# Nanobody design against a bacterial SCP2 domain-containing protein

Target sequence: MKFNLLLYVLSVKLKRAAKKNARFMKFIRDKKLKLGIRTADGKSGRQYTFSKGKILSGSGLPEDPDFVMVWSDADTAFKTMSSTNEEAAVAALTEKKLQVEGDLKAFMWFSRAIDIMMGKA

Starting nanobody, numbered sequentially rather than by an antibody scheme: EVQLVESGGGVVQPGGSLRLSCAASGFTLSDYTISWVRQAPGKGPEWVSRISGDQSSIYYADSVKGRFTISRDNSKNTLYLQMNSLRPEDTALYYCARWSGFWMQLGSSSQGTLVTVSS

The two are predicted to dock like this:
């Protein structure tokens, strides 16, 4: 429950940034990218699509995503993604509690988009 | 702007060694956790090593433990990955990435450095 809410809130923040944040608007303007974030058991997750300067989001996994973030479980995902401690994220990746399937450069692009949305350099 | 420029890749035989470099500019390496990440053709990305800003926390994936050594020269603002006893499965495009909370980023002009291990 908490993890699905966090993913929904992320979709709201992304859509707001696409309308209100000039730097974010410019960064995403020409990008076409599909991604999913889900748990390994498939019980929690959300998809996000960047296209034509807009963001669409919904439940489930998109057809042919550029990458998918796969979490071992929802509690780990929630704690890690809501944490300000970068060690938690690094540990999740190195311990394979978070795995990225697909295109690394697409994942890194999305990570940069999040940084821009949050006002980080 | 944040810049991380990878170099030092090449073609080597199994059992050989390479040293990768990651030159940073636009930020101070010692303030951040930095990782080496690789992606082989047809495979998902793998986070192979990381070093915290003060070097107190160093991690290696099991696949490279004992063979790879991450290090940092703060006077040159440069990260290194010493790769020994290389195997064909180490063939990949290697990137360095800076962490910023949960999310991480490549440098704005990062292209990675290709390592090919082939007899």
């Amino acid at each position: 429950m908490k993890f699905n809410l966090l993913l929904y809130v992320l979709s709201v923040k992304l859509k707001r940034a696409a309308k209100k944040n000039a730097r974010f608007m410019k960064f995403i303007r020409d990008k076409k990218l599909k991604l999913g974030i889900r748990t390994a058991d498939g019980k929690s997750g959300r998809q996000y699509t960047f296209s034509k300067g807009k963001i669409l989001s919904g439940s489930g996994l998109p057809e042919d995503p550029d990458f998918v973030m796969v979490w071992s479980d929802a509690d780990t995902a929630f704690k890690t993604m809501s944490s300000t401690n970068e060690e938690a994220a690094v540990a999740a990746l190195t311990e394979k509690k978070l795995q990225v399937e697909g295109d690394l450069k697409a994942f890194m692009w999305f990570s940069r988009a999040i940084d821009i949305m949050m006002g980080k350099a | 702007e944040v810049q991380l420029v990878e170099s030092g890749g090449g073609v080597v035989q199994p059992g050989g060694s390479l040293r990768l470099s990651c030159a940073a500019s636009g930020f101070t390496l010692s303030d951040y956790t930095i990782s080496w990440v690789r992606q082989a053709p047809g495979k998902g990305p793998e986070w192979v090593s990381r070093i915290s800003g003060d070097q107190s926390s160093i991690y290696y994936a099991d696949s490279v433990k004992g063979r790879f050594t991450i290090s940092r020269d703060n006077s040159k603002n440069t990260l290194y990955l010493q790769m020994n006893s290389l195997r064909p499965e180490d063939t990949a495009l290697y990137y360095c990435a800076r962490w910023s909370g949960f999310w991480m980023q490549l440098g704005s002009s990062s292209q990675g450095t290709l390592v090919t291990v082939s007899s």

None of these binders was made or tested; all structures and outcomes were computed.

## Design 1: Tyr32→Leu and Ser57→Asn

With Tyr32→Leu and Ser57→Asn present, the binder's predicted hold on the target stayed about the same. Binder Tyr32 had only grazed target Glu86, and Ser57 had grazed target Glu87. Neither replacement made steady contact, so these peripheral positions seemed to have little to lose. The starting nanobody remained the incumbent.

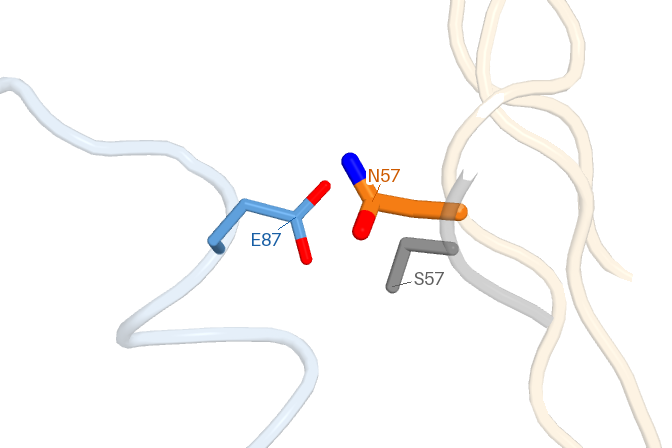
Ser57→Asn near target Glu87, with the old side chain gray, the new one orange and the target blue. Throughout, dashed lines are the polar contacts of just the one model drawn; the discussion ignores those that don't recur across predictions.

## Design 2: Tyr59→Asn and Ser100→Asp

I judged Tyr59→Asn with Ser100→Asp a heavy loser for predicted binding. Binder Tyr59 had rested against target Thr94 and hydrogen-bonded to its backbone, while Ser100 had brushed target Glu86, Asp115 and Lys120. The mutant could not be placed reliably and was dropped. Asparagine may have been too short to replace the tyrosine, and aspartate may have been repelled by the nearby acids.

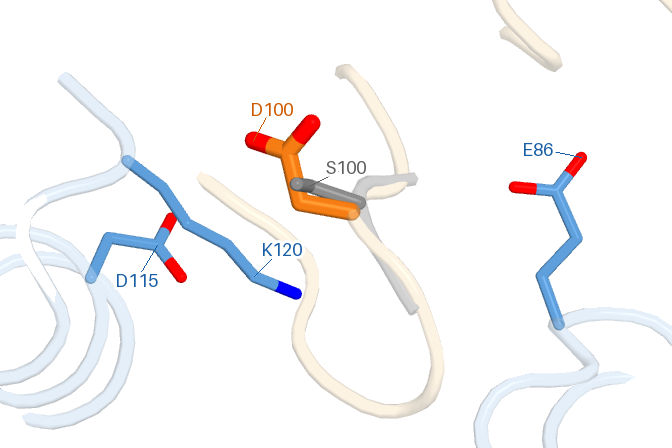
Ser100→Asp among target Glu86, Asp115 and Lys120.

## Design 3: Tyr59→His and Arg98→Ile

The predicted effect of Tyr59→His with Arg98→Ile was much weaker binding, and the incumbent stayed. Again no dependable complex emerged. Losing the tyrosine's hold on target Thr94 was one possible cause. Binder Arg98 had made no steady target contact, but it might have supported the binding loop that follows it.

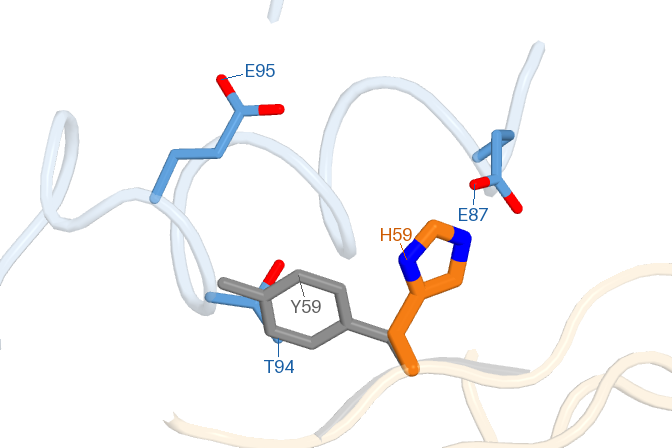
Tyr59→His laid onto the incumbent's pose, with target Glu87, Thr94 and Glu95.

## Design 4: Thr33→Tyr and Trp103→Phe

Thr33→Tyr with Trp103→Phe improved predicted target engagement relative to the incumbent. Binder Thr33 had scarcely reached target Glu86 and Val90, whereas the larger tyrosine lay against both and against Glu87. Binder Trp103 had contacted target Met69, Phe110, Ser111 and Ile114, of which phenylalanine kept only Ile114. Better coverage of the helix bearing Val90 could explain the gain, as could an easier fit for the smaller ring. Both mutations were carried forward.

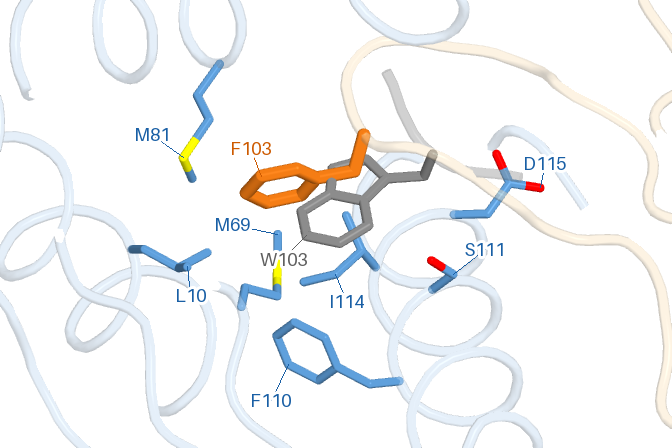
Trp103→Phe with surrounding target residues, including Met69, Phe110, Ser111 and Ile114.

## Design 5: Tyr33→Leu and Phe103→Ile

With Tyr33→Leu and Phe103→Ile in place, the modelled grip on the target held roughly steady. Binder Leu33 still met target Glu87 and Val90, though not Glu86, and Ile103 leaned on target Asp115 instead of Ile114. Aliphatic bulk apparently could stand in for the two rings at this stage. The incumbent was retained.

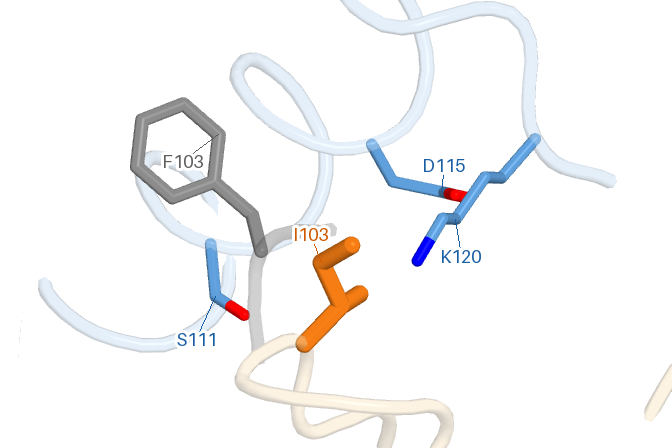
Phe103→Ile near target Ser111, Asp115 and Lys120, with the old binder laid onto the new pose.

## Design 6: Trp99→Ser and Met104→Phe

I rated Trp99→Ser with Met104→Phe a winner for predicted binding. Binder Trp99 had covered target Ala89, Val90 and Leu93, while serine only skimmed Glu86 and Val90. Binder Phe104 kept the methionine's contact with target Leu93 and its backbone hydrogen bond to Ser111, and added target Val90 and Met108. The new ring thus bridged two helices, perhaps using room vacated by the tryptophan. This design became the incumbent.

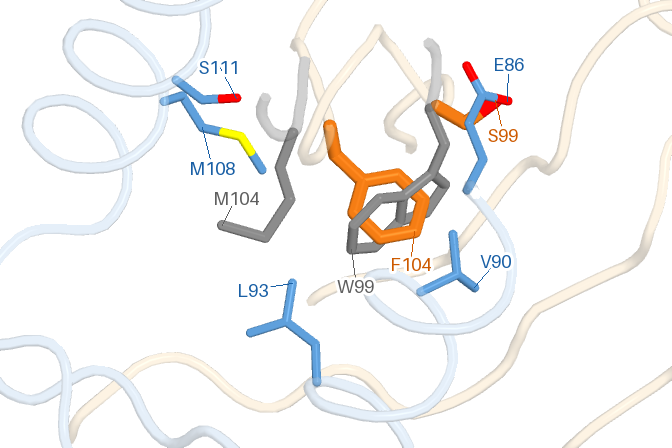
Met104→Phe and Trp99→Ser with target Glu86, Val90, Leu93, Met108 and Ser111, the old binder laid onto the new pose.

## Design 7: Tyr59→Ala and Gln105→Trp

The expected effect of Tyr59→Ala with Gln105→Trp was far weaker binding, so neither was kept. Alanine gave up the tyrosine's hydrogen bond and its packing against target Thr94 and Glu95. Binder Gln105 had lightly touched target Met108 and Arg112; tryptophan instead reached Leu93 and Phe107, with a backbone hydrogen bond to Ser111.

The binder shifted, gaining some contacts but losing its Glu46 salt bridge to target Lys96 and its Trp47 contact with target Val100. Either the missing tyrosine or the added bulk could have displaced it.

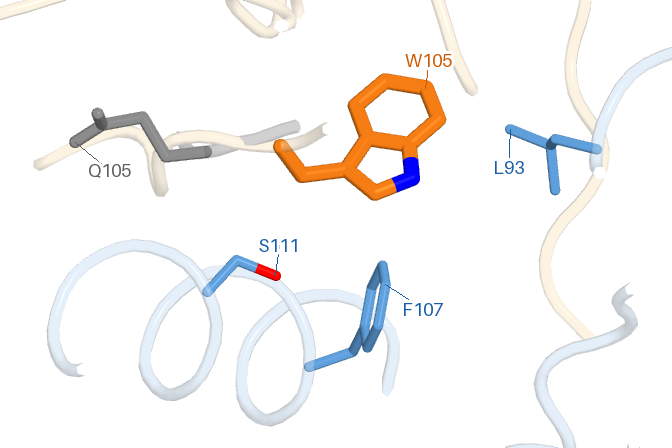
Gln105→Trp beside target Leu93, Phe107 and Ser111, with the old binder laid onto the new pose.

## Design 8: Tyr59→His and Leu106→Ile

Tyr59→His with Leu106→Ile reduced computed engagement relative to the incumbent and was set aside. Histidine still touched target Glu95 but lost both the packing and the hydrogen bond at Thr94. Binder Ile106 met target Met108 as leucine had, which made position 59 the more probable cause: the shorter histidine seemed unable to match the reach of tyrosine's hydroxyl.

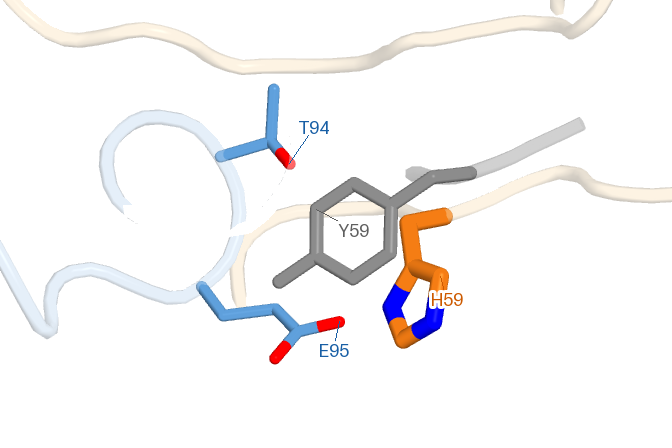
Tyr59→His beside target Thr94 and Glu95.

## Design 9: Arg50→Lys and Ser100→Arg

Once Arg50→Lys and Ser100→Arg were present, the predicted hold loosened greatly. Binder Arg50 had lain along target Val90, Ala91 and Thr94, hydrogen-bonding to Thr94 and forming a salt bridge with Glu95. Binder Ser100 had hydrogen-bonded to target Asp115. The mutant had no trustworthy placement and was discarded. Lysine kept the charge but lacked arginine's broad hydrogen-bonding group, which may have mattered; arginine at 100 may also have crowded the loop.

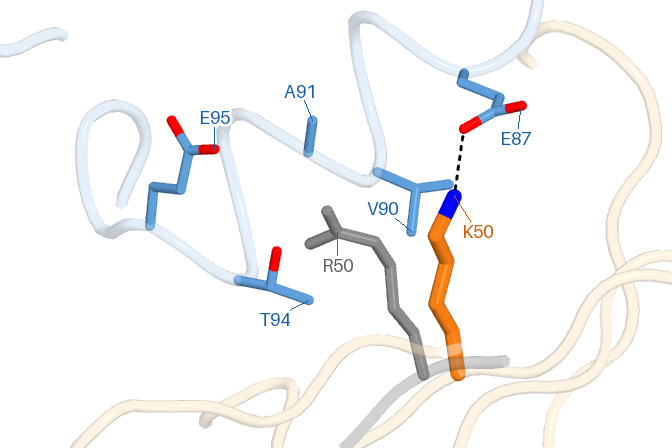
Arg50→Lys with target Glu87, Val90, Ala91, Thr94 and Glu95.

## Design 10: Phe102→Thr and Gln105→Glu

I counted Phe102→Thr with Gln105→Glu a winner for modelled binding. Binder Thr102 traded the ring's contact with target Met81 for Ile114, kept the backbone hydrogen bond to target Asp115 and added another through its side chain. Threonine's methyl and hydroxyl plausibly suited this boundary between nonpolar and acidic surface. Binder Glu105, like glutamine, only brushed target Met108 and Arg112.

Elsewhere, the binder's Gly101 backbone bonded to target Lys120 and its Leu106 reached target Lys105. Binder Phe104 gained target Thr94 but lost its bond to Ser111. Both mutations entered the incumbent, their separate contributions unresolved.

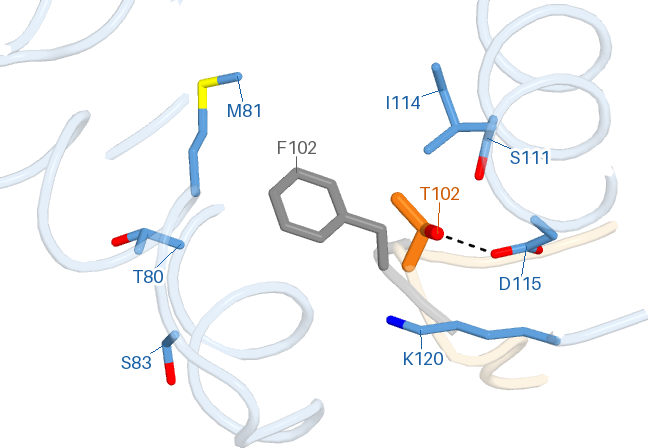
Phe102→Thr with nearby target residues, including Met81, Ile114, Asp115 and Lys120.

## Design 11: Tyr33→Arg and Ser35→Asp

The predicted effect of Tyr33→Arg with Ser35→Asp was much weaker binding, leaving the incumbent unchanged. Binder Tyr33 had hydrogen-bonded to target Glu87 and pressed against it and Val90, while Ser35 had just reached target Thr94. No credible complex was available to explain the loss. Removing the ring or burying an aspartate could have outweighed any attraction between arginine and the target's glutamates.

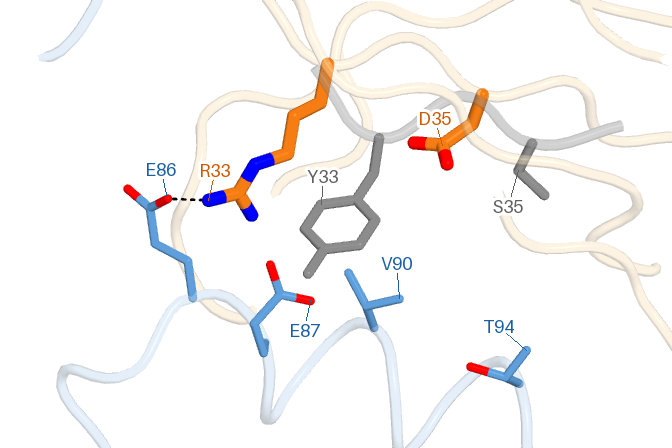
Tyr33→Arg and Ser35→Asp with target Glu86, Glu87, Val90 and Thr94.

## Design 12: Ser99→Phe and Ser100→His

Under Ser99→Phe and Ser100→His, modelled engagement fell below the incumbent's, and both were dropped. Binder Phe99 settled against target Glu86, Ala89 and Val90, where serine had made little contact. Binder His100 exchanged the hydrogen bond to target Asp115 for one to the Lys120 backbone. Meanwhile binder Gly101 lost its own bond to Lys120, and Phe103 left target Ala89 and Leu93. The larger side chains appeared to gain contacts at their neighbours' expense.

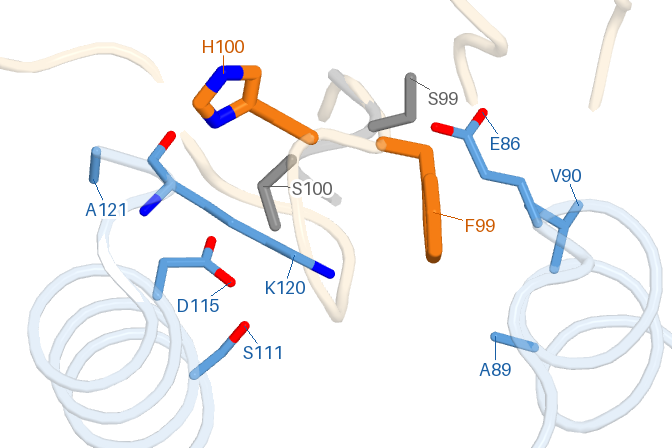
Ser99→Phe and Ser100→His with target residues including Glu86, Ala89, Val90, Asp115 and Lys120.

## Design 13: Ser99→Trp and Glu105→Gly

With Ser99→Trp and Glu105→Gly present, the computed hold loosened, and the incumbent stood. Unlike serine, tryptophan packed against target Glu86, Ala89 and Val90, while glycine only grazed target Ser111 and Asp115. The binder moved and picked up contacts elsewhere, but its Glu46 lost the salt bridge to target Lys96 and its Trp47 left target Thr94. Bulk at 99 or added flexibility at 105 could have caused the shift.

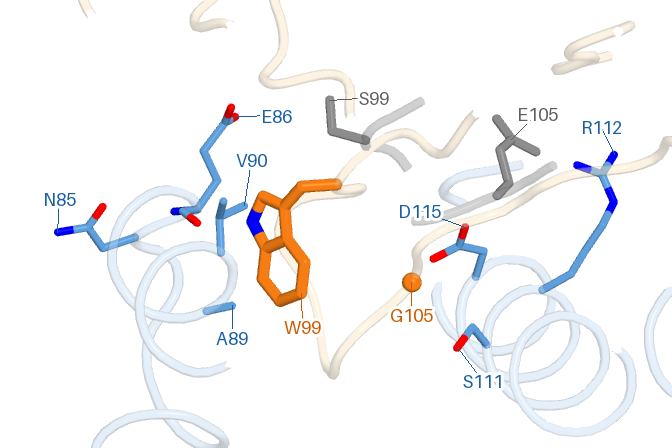
Ser99→Trp and Glu105→Gly with target residues including Glu86, Ala89, Val90, Ser111 and Asp115.

## Design 14: Gly101→Ser and Phe104→Leu

I called Gly101→Ser with Phe104→Leu a severe loser for predicted binding. Binder Ser101 hydrogen-bonded to target Asp115 and touched Lys120, but lacked glycine's backbone bond to that lysine. Binder Leu104 kept target Val90 and Met108 and regained the backbone bond to Ser111, yet lost Leu93 and Thr94. Binder Tyr33 and Trp47 also parted from target Val90 and Val100, respectively. Leucine may have underfilled the space between the helices, or serine may have distorted the turn. Neither was kept.

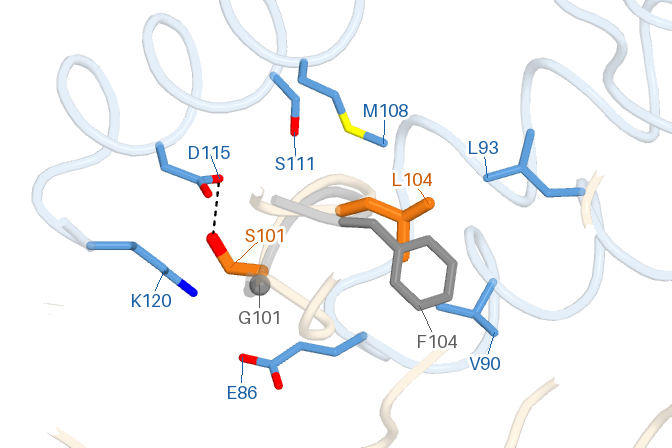
Phe104→Leu and Gly101→Ser with target residues including Val90, Leu93, Met108, Asp115 and Lys120.

## Design 15: Tyr59→Ala and Leu106→Glu

The expected result of Tyr59→Ala with Leu106→Glu was far weaker binding, and the design was rejected. Alanine hardly reached target Thr94 and lost the tyrosine's hydrogen bond. Glutamate kept leucine's contacts with target Lys105 and Met108, though it put a charge beside the nonpolar methionine. Binder Arg50 and Ser57 gained polar contacts with target Glu87, but these apparently did not offset the losses, which included hydrogen bonds from binder Gln39 to target Leu104 and from binder Gly101 to target Lys120.

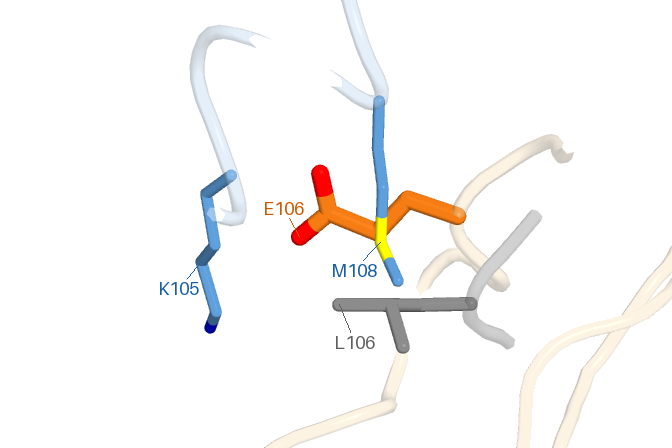
Leu106→Glu beside target Lys105 and Met108.

## Design 16: Leu29→Phe and Ser99→Trp

Leu29→Phe with Ser99→Trp sharply reduced predicted engagement relative to the incumbent, which was retained. Neither residue at binder position 29 made steady target contact. Tryptophan hydrogen-bonded to target Glu86 and covered it, Ala89 and Val90, but binder Phe103 lost target Ala89, and Phe104 lost target Thr94 and Met108. This again suggested competition among rings, although an internal effect of Phe29 could not be excluded.

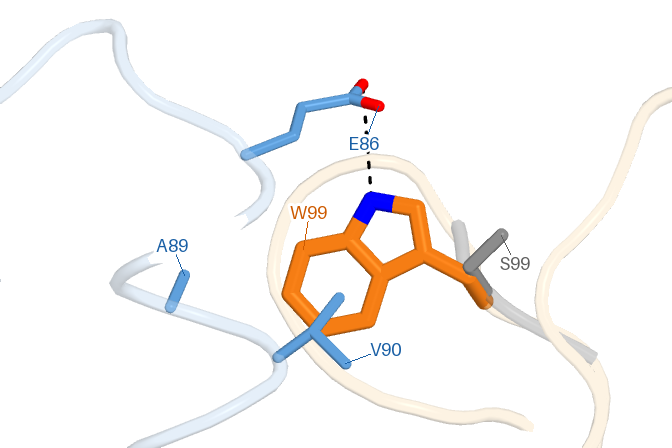
Ser99→Trp beside target Glu86, Ala89 and Val90.

## The resulting nanobody

Design 10 was the best overall, with predicted binding far better than the start's. It carried Thr33→Tyr, Trp99→Ser, Phe102→Thr, Trp103→Phe, Met104→Phe and Gln105→Glu, and its interface was modelled with confidence.

Final sequence: EVQLVESGGGVVQPGGSLRLSCAASGFTLSDYYISWVRQAPGKGPEWVSRISGDQSSIYYADSVKGRFTISRDNSKNTLYLQMNSLRPEDTALYYCARSSGTFFELGSSSQGTLVTVSS

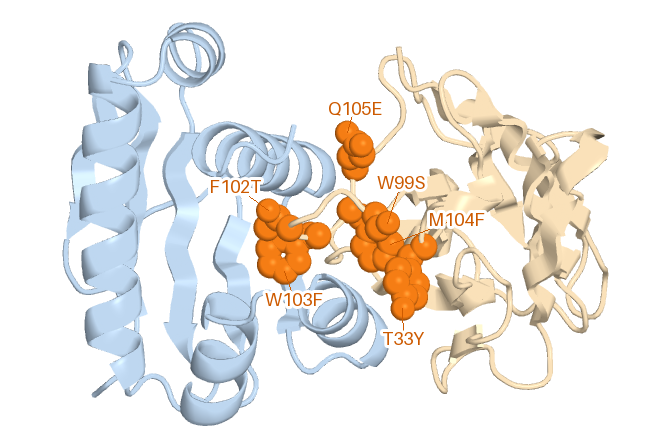
The whole final complex, with the target pale blue, the binder pale orange and side chains that differ from the start as orange spheres.

## What this target wanted from a binder

The predictions favored an aromatic centre with polar edges, although mutations always came in pairs, so each positional preference was an inference. In the best design, binder Phe103 lay against target Met69, Ala89, Leu93, Leu98, Phe107 and Ser111, and binder Phe104 spanned target Val90, Leu93, Thr94 and Met108. The binder's unmutated Val37, Pro45, Trp47 and Tyr95 surrounded target Leu104, and its Leu106 covered target Lys105 and Met108.

Along one helix, the favored binder residues were Tyr59 and Arg50 for target Thr94 and Glu95, and a sizeable uncharged residue at 33 for target Glu87 and Val90. At the other, small residues served best: binder Ser100 and Thr102 offered hydroxyls to target Asp115, and Gly101 offered its backbone to target Lys120. Binder Gln39 and Glu46 added polar anchors that were never varied.

The predictions argued against replacing binder Tyr59 or restoring a ring at 99 once Phe104 was present, since every such design lost ground. Designs that enlarged 100 or 101, shrank Phe104, swapped Arg50 for lysine or put charges at 33, 35 or 106 also fared poorly. New contacts generally did not pay when the binder's Trp47 or central phenylalanines gave up packing in exchange.